# Mutating a helical minibinder against an Spx/MgsR family regulator

The binder covered a mixed surface on its target, an Spx/MgsR family RNA polymerase-binding regulatory protein from Gammaproteobacteria. The site took in a charged helix, an acidic loop leading into a largely nonpolar strand, and the last helix with its trailing tail.

Target sequence: MLLVYGISNCDTVAAARQWLQERGIAHEFHDLRKEHVDAHTIERWLEELGRERLINKSSATWRTLDRTQREQVDQGNPVPVILANPTLIRRPVLVGDDLLHSGFSKADYENLFPRT

Starting binder, 72 residues: PSPEQEAAMRRRLAEMERFAERYRLPPLIAEFYFNRFLRRFRESGDADAAYRRTMRSMERHARRLMRARARQ

Backbone model:
Amino acid sequence: MLLVYGISNCDTVAAARQWLQERGIAHEFHDLRKEHVDAHTIERWLEELGRERLINKSSATWRTLDRTQREQVDQGNPVPVILANPTLIRRPVLVGDDLLHSGFSKADYENLFPRT
Amino acid sequence: PSPEQEAAMRRRLAEMERFAERYRLPPLIAEFYFNRFLRRFRESGDADAAYRRTMRSMERHARRLMRARARQ
């Protein structure tokens, strides 16, 4: 089962879900604000995706962080800051048996779900 | 992990890197499998087991990409 983590009124998440639906790829949607993703899950995502991929520094949320919080994300343990500010996560996050991916582009999804 | 297991881990990672180059895996996809291998090694201390688990998925993904590209 493919899980899609995101925020329901995010245009990028909507585009990703539409792409999946058009290809007949079933998925369950999990809202990051309603389903409190725990620290262990965030740690695993950071470990396998990396900070630069998972954390969206182009977000409005990033601009609201103070200097201490930004330093913690860049140089320390980012998990508490991400838990408190889930909109820092580059959305959507796809989770499957052999899949973990953050963000959406059609080119990336073509490589994740090749037409066979 | 023992020095022998760390050496085995480095050999297996090099094998995965060569595989990714041979099959021209997109860098983002290759990095995912490299990081998953390394996480599994860190958790188990067993480089060969981590390699086998991760390589099964990586090979399957590579075959799907090859088939999709052949349809172009």

The binder's second helix lay against target E47 and E48 on the charged helix, loop residues D97 and D98, strand residues L99 to H101, and N111 and L112 on the last helix. Its third helix ran from D98 to the tail around P114. All structures and outcomes here were computed, and no affinity was measured. Each mutant was built on the baseline, meaning the best design up to that point.

## 1. I29M

Binder I29, in the second helix, rested on target N111 and L112. Methionine there scored far below the starting design. No reliable pose emerged, so any explanation is tentative, but the site may need the compact, branched shape of isoleucine.

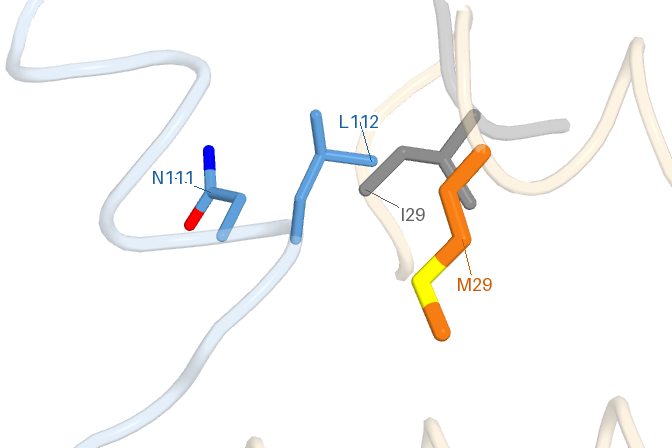
I29M beside target N111 and L112, with the old side chain in gray, the new one in orange and target residues in blue. In every panel, a dashed line is a polar contact in that particular model; the discussion ignores those that don't recur across predictions.

## 2. R39N

Further along that helix, binder R39 lay against target R44, E47 and E48, forming a salt bridge with E48 while close to the like charge of R44. Predicted affinity fell sharply with asparagine. N39 only grazed the two glutamates, and binder R36 stopped packing on E48. Asparagine was probably too short to cover this helix.

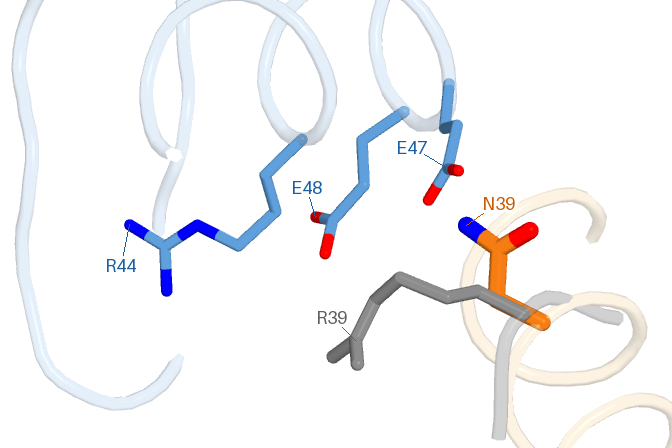
R39N with target R44, E47 and E48.

## 3. F32L

Binder F32, midway along the second helix, sat on target D98, L99 and L100. The leucine mutant ranked better and became the baseline.

L32 packed only on L99, but its neighbors shifted. Binder L28 traded target R53 for D108 and L112, and binder R40 gained a salt bridge to D98, while R36 and R39 lost packing on E48. A smaller side chain may have let the helix settle more comfortably.

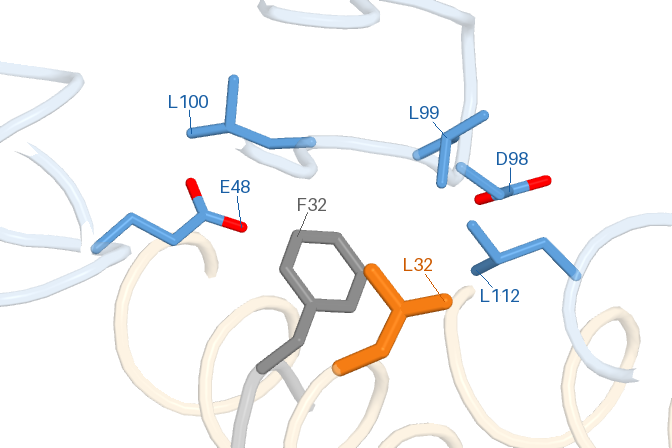
F32L with target E48, D98, L99, L100 and L112.

## 4. N35Y

Binder N35, in the second helix, hydrogen-bonded to the backbone of target E48. Tyrosine was predicted to weaken binding greatly, and the complex could not be modelled with confidence. A large ring probably could not reproduce the close approach of a short amide to the backbone.

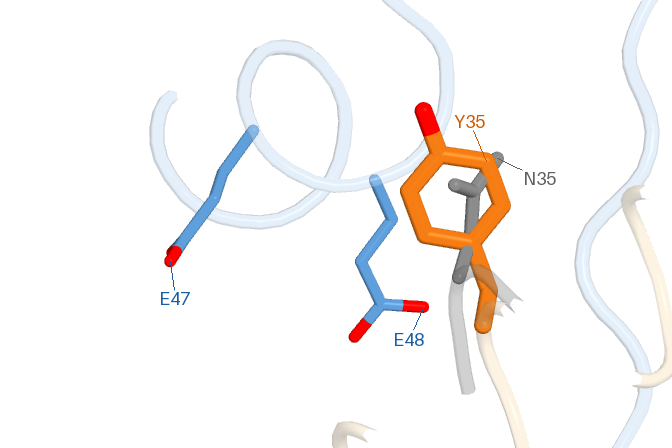
N35Y near target E47 and E48.

## 5. L28I/L32I

Binder L28 touched target H101, D108 and L112, and L32, one turn away, touched L99. The double mutant scored above the baseline and replaced it.

I28 kept H101 and D108, while I32 lightly brushed the strand and its surroundings. Binder R36 and R39 regained packing on E48, and R36 also packed on D98, though the R42 salt bridge to E47 and the R71 hydrogen bond to T116 were lost. Branching nearer the backbone may have improved the fit, but neither mutation was tested alone.

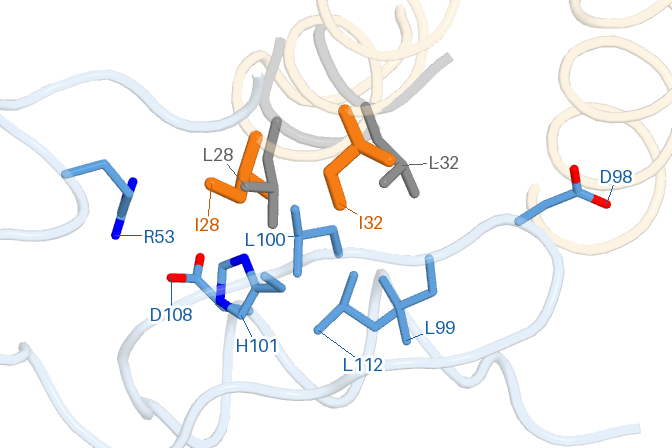
L28I/L32I with target R53, L99, H101, D108 and L112 among the surrounding residues.

## 6. S57Y

In the third helix, binder S57 touched target D98 and hydrogen-bonded to it. Predicted affinity rose with tyrosine, which was carried forward. Y57 gave up the hydrogen bond but packed on D98, and binder R36 gained a salt bridge to that aspartate. The ring's broader cover of the loop plausibly outweighed the lost bond.

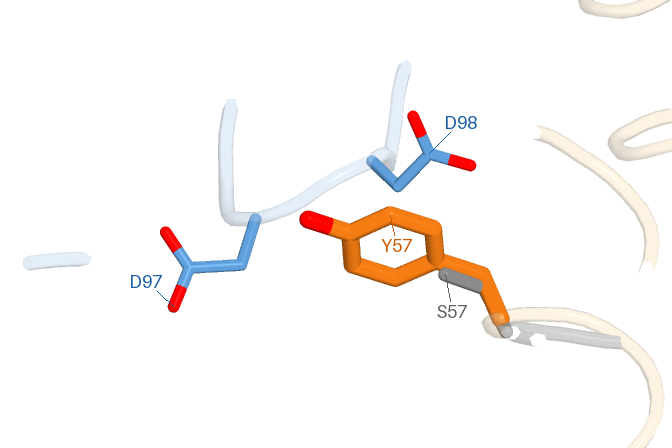
S57Y against target D97 and D98.

## 7. I29M

Binder I29 still contacted target N111 and L112 when methionine was tried on the updated baseline. The mutant ranked far worse, again without a dependable pose. The repeat suggested a preference of the site itself, unrelieved by the nearby changes at 28 and 32.

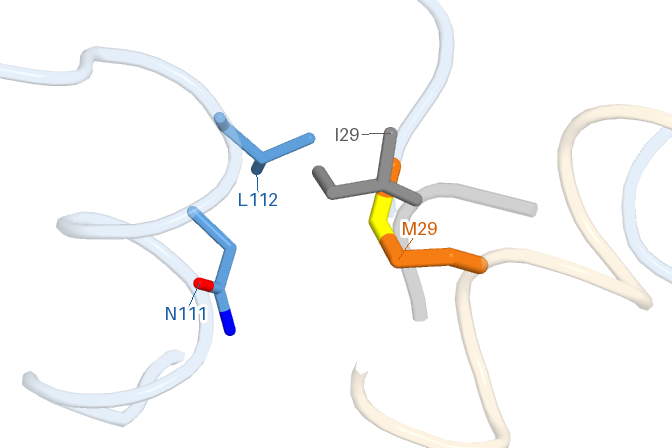
I29M next to target N111 and L112.

## 8. H61F

Binder H61, in the third helix, hydrogen-bonded to the backbone of target N111 and leaned on L112. Phenylalanine scored far below the baseline. F61 packed on P114 instead, and binder L65 lost N111 while N35 lost packing on E48. R71 recovered its bond to T116. Lacking ring nitrogens, phenylalanine could not make histidine's hydrogen bond, which likely helped position the helix.

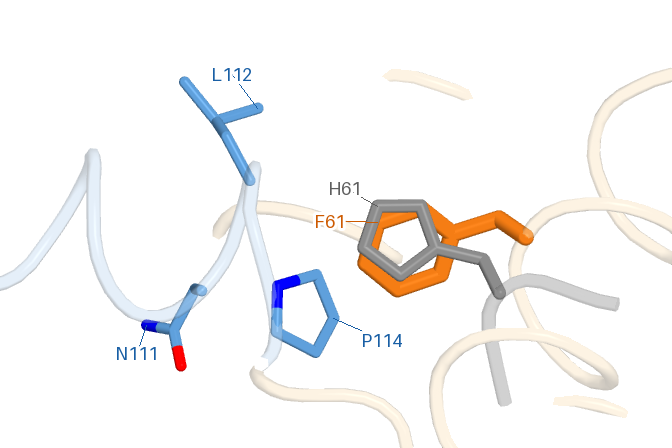
H61F with target N111, L112 and P114.

## 9. R36S

From the second helix, binder R36 packed on target E48 and D98 and formed salt bridges with both. Serine was predicted to weaken binding markedly. S36 touched and hydrogen-bonded to D98, and binder Y33 also packed there, but position 36 no longer reached E48. A small neutral residue apparently could not replace a cation spanning two carboxylates.

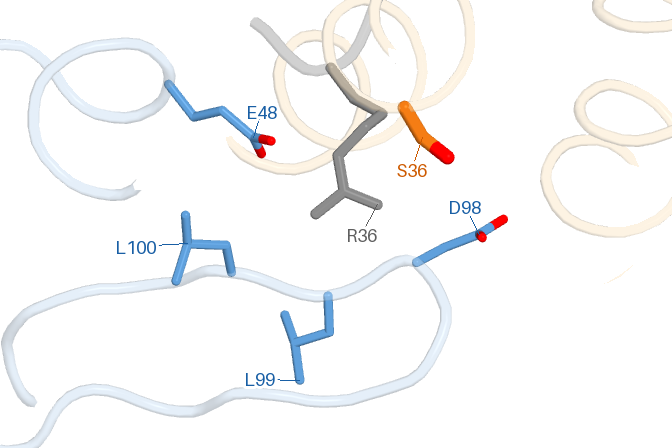
R36S with target E48, D98, L99 and L100.

## 10. R36Y

Tyrosine was next to replace binder R36, the link between target E48 and D98. Predicted affinity dropped steeply. Y36 packed on D98 alone and binder R40 lost its salt bridge there, although Y33 gained a hydrogen bond to D98 and R71 one to T116. Bulk without charge seemed no substitute for arginine.

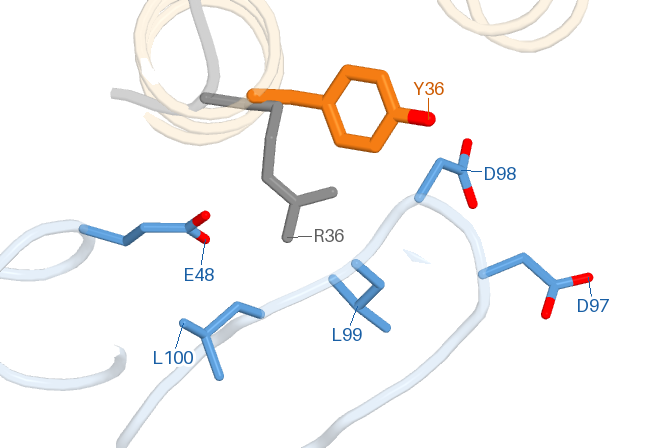
R36Y with target E48, D97, D98, L99 and L100.

## 11. R36N

Asparagine also took the place of binder R36 and its salt bridges to target E48 and D98. This mutant ranked far worse too. N36 hydrogen-bonded to both the side chain and backbone of D98, and the third helix gained contacts, but binder N35 lost packing on E48. All three replacements gave up the positive charge and the reach to E48, the likeliest shared cause.

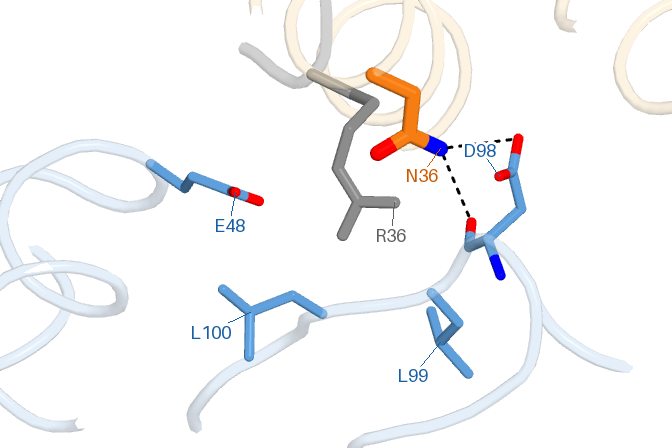
R36N with target E48, D98, L99 and L100.

## 12. Y33V

Binder Y33, in the second helix, made only glancing contact with target D98. Valine scored far below the baseline and gave no trustworthy pose. So faint a contact did not explain the result. The tyrosine may have supported the binder's own fold, and valine is also a poor helix former.

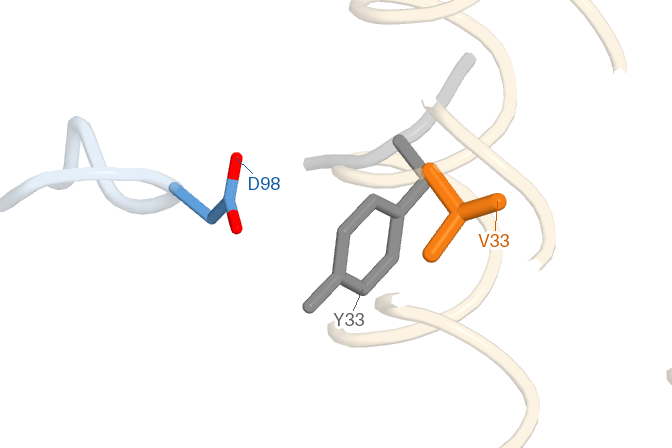
Y33V near target D98.

## 13. I29Y

Binder I29, seated on target N111 and L112, was changed to tyrosine. Predicted affinity fell a long way, and the binder's placement was uncertain. Together with the methionine results, this pointed to a snug site with little room for a longer side chain.

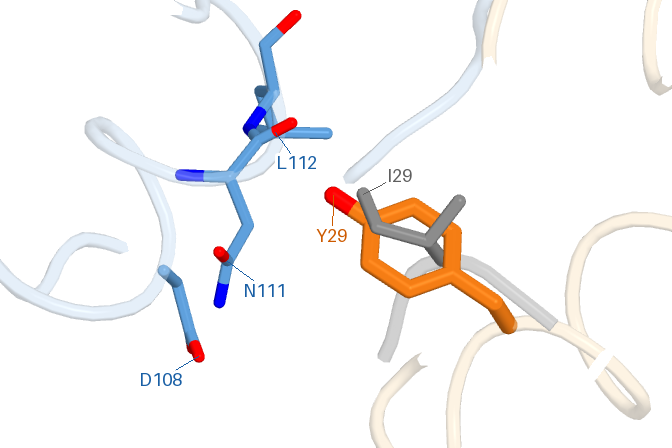
I29Y laid onto the earlier design's pose, with target D108, N111 and L112.

## 14. R64W/R71Y

Late in the third helix, binder R64 lay on target P114, and R71 just brushed R115 and T116. The pair of mutations ranked far worse, with no credible pose. Two rigid rings may have suited the tail less than flexible, charged chains, but their effects could not be separated.

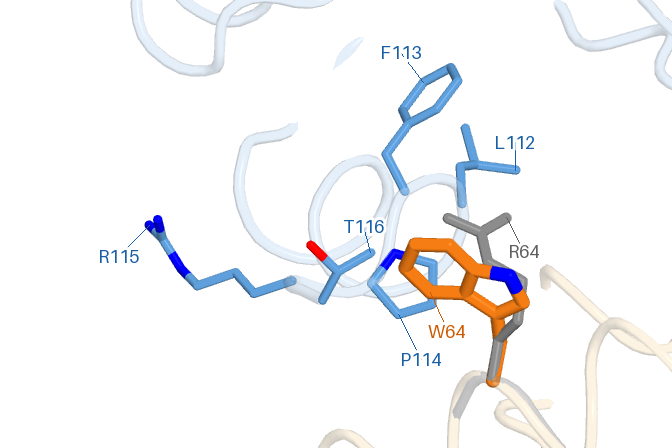
R64W laid onto the earlier design's pose, with target L112, F113, P114, R115 and T116.

## 15. R39M

In this baseline, binder R39 packed on target R44, putting two positive charges close together. Methionine was predicted to strengthen binding and joined the baseline. M39 lay across R44, E47 and E48, and binder R42 gained packing on E47. Unlike asparagine, methionine probably removed the repulsion while staying long enough to cover the nonpolar stems of these charged residues.

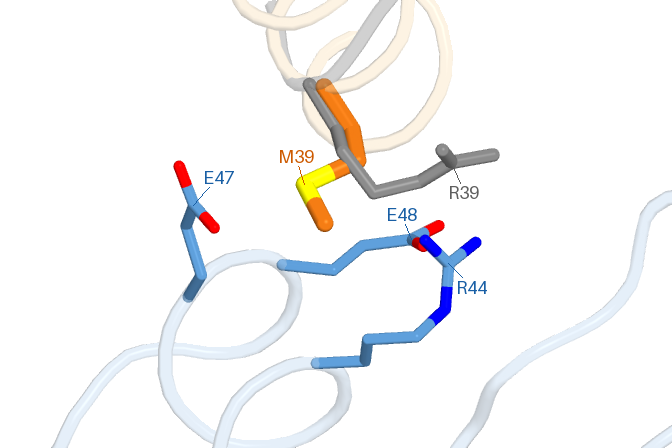
R39M with target R44, E47 and E48.

## 16. Y57W

Binder Y57 covered target D97 and D98. Tryptophan scored about level, so tyrosine stayed. W57 covered the same two residues, while binder R36 lost its salt bridge to D98. Either ring appeared adequate, and that bridge alone seemed not to be decisive.

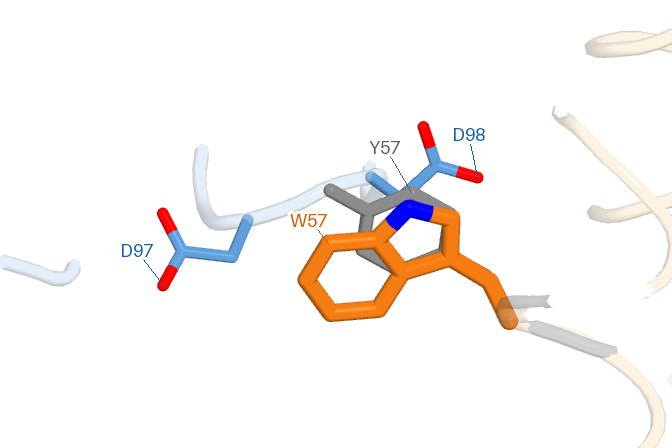
Y57W against target D97 and D98.

## 17. R40T

Binder R40, in the second helix, formed a salt bridge with target D98. Predicted affinity hardly moved with threonine, and the baseline kept arginine. T40 made no lasting contact with the target, and binder R42 lost packing on E47. With R36 already paired to D98, a second cation may have been redundant.

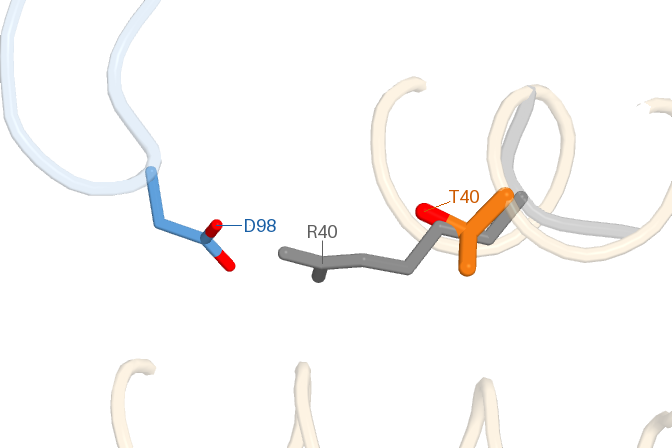
R40T near target D98.

## 18. R64K

Binder R64, resting on target P114, was replaced by lysine. The mutant ranked about the same and was not kept. K64 retained P114 and also reached T116, suggesting that either long, flexible cation could lie along the tail.

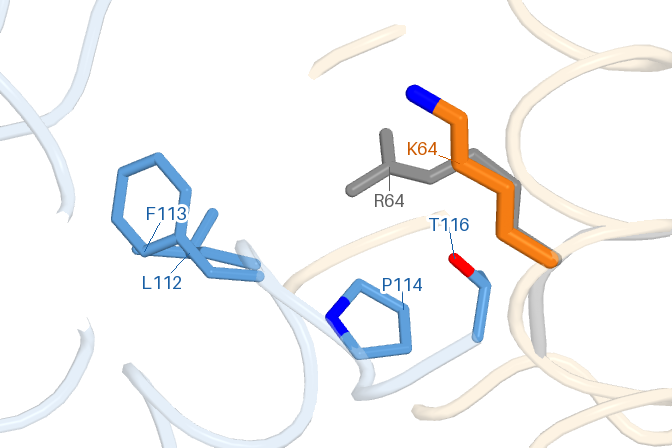
R64K with target L112, F113, P114 and T116.

## What the target wants from a binder

The best design came from mutant 15 and carried L28I/F32I/R39M/S57Y relative to the start. It ranked far better than the starting binder, and its interface was predicted with confidence.

Final binder: PSPEQEAAMRRRLAEMERFAERYRLPPIIAEIYFNRFLMRFRESGDADAAYRRTMRYMERHARRLMRARARQ

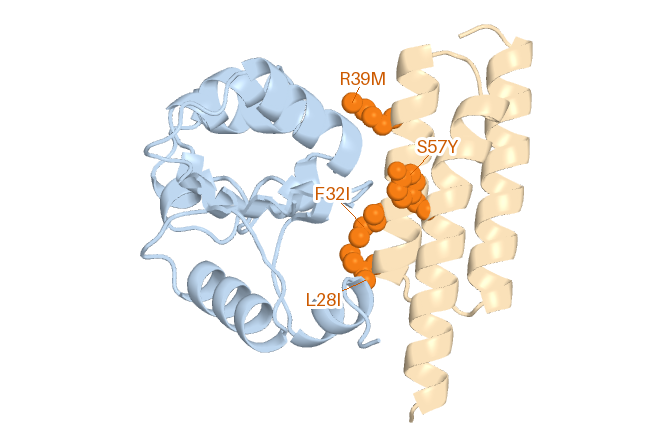
The whole final complex, with the target in pale blue, the binder in pale orange and side chains that differ from the start as orange spheres.

The predictions favored compact, branched nonpolar residues along the binder's second helix: I29 on target N111 and L112, with I28 and I32 over H101, D108 and L99. They also favored two hydrogen bonds to the target's backbone, from binder N35 to E48 and from H61 to N111.

Among the charged contacts, binder R36 between target E48 and D98 stood out, whereas R40 looked dispensable. Position 39 did best with a long, neutral side chain beside target R44. Position 57 favored an aromatic ring over D97 and D98, and position 64 took arginine or lysine against P114.

The changes to avoid, by these predictions, were longer side chains at 29, tyrosine at 35, phenylalanine at 61, neutral residues at 36, a short amide at 39, and rings at 64 and 71 together. Y33 was also best retained, despite its slight contact with the target.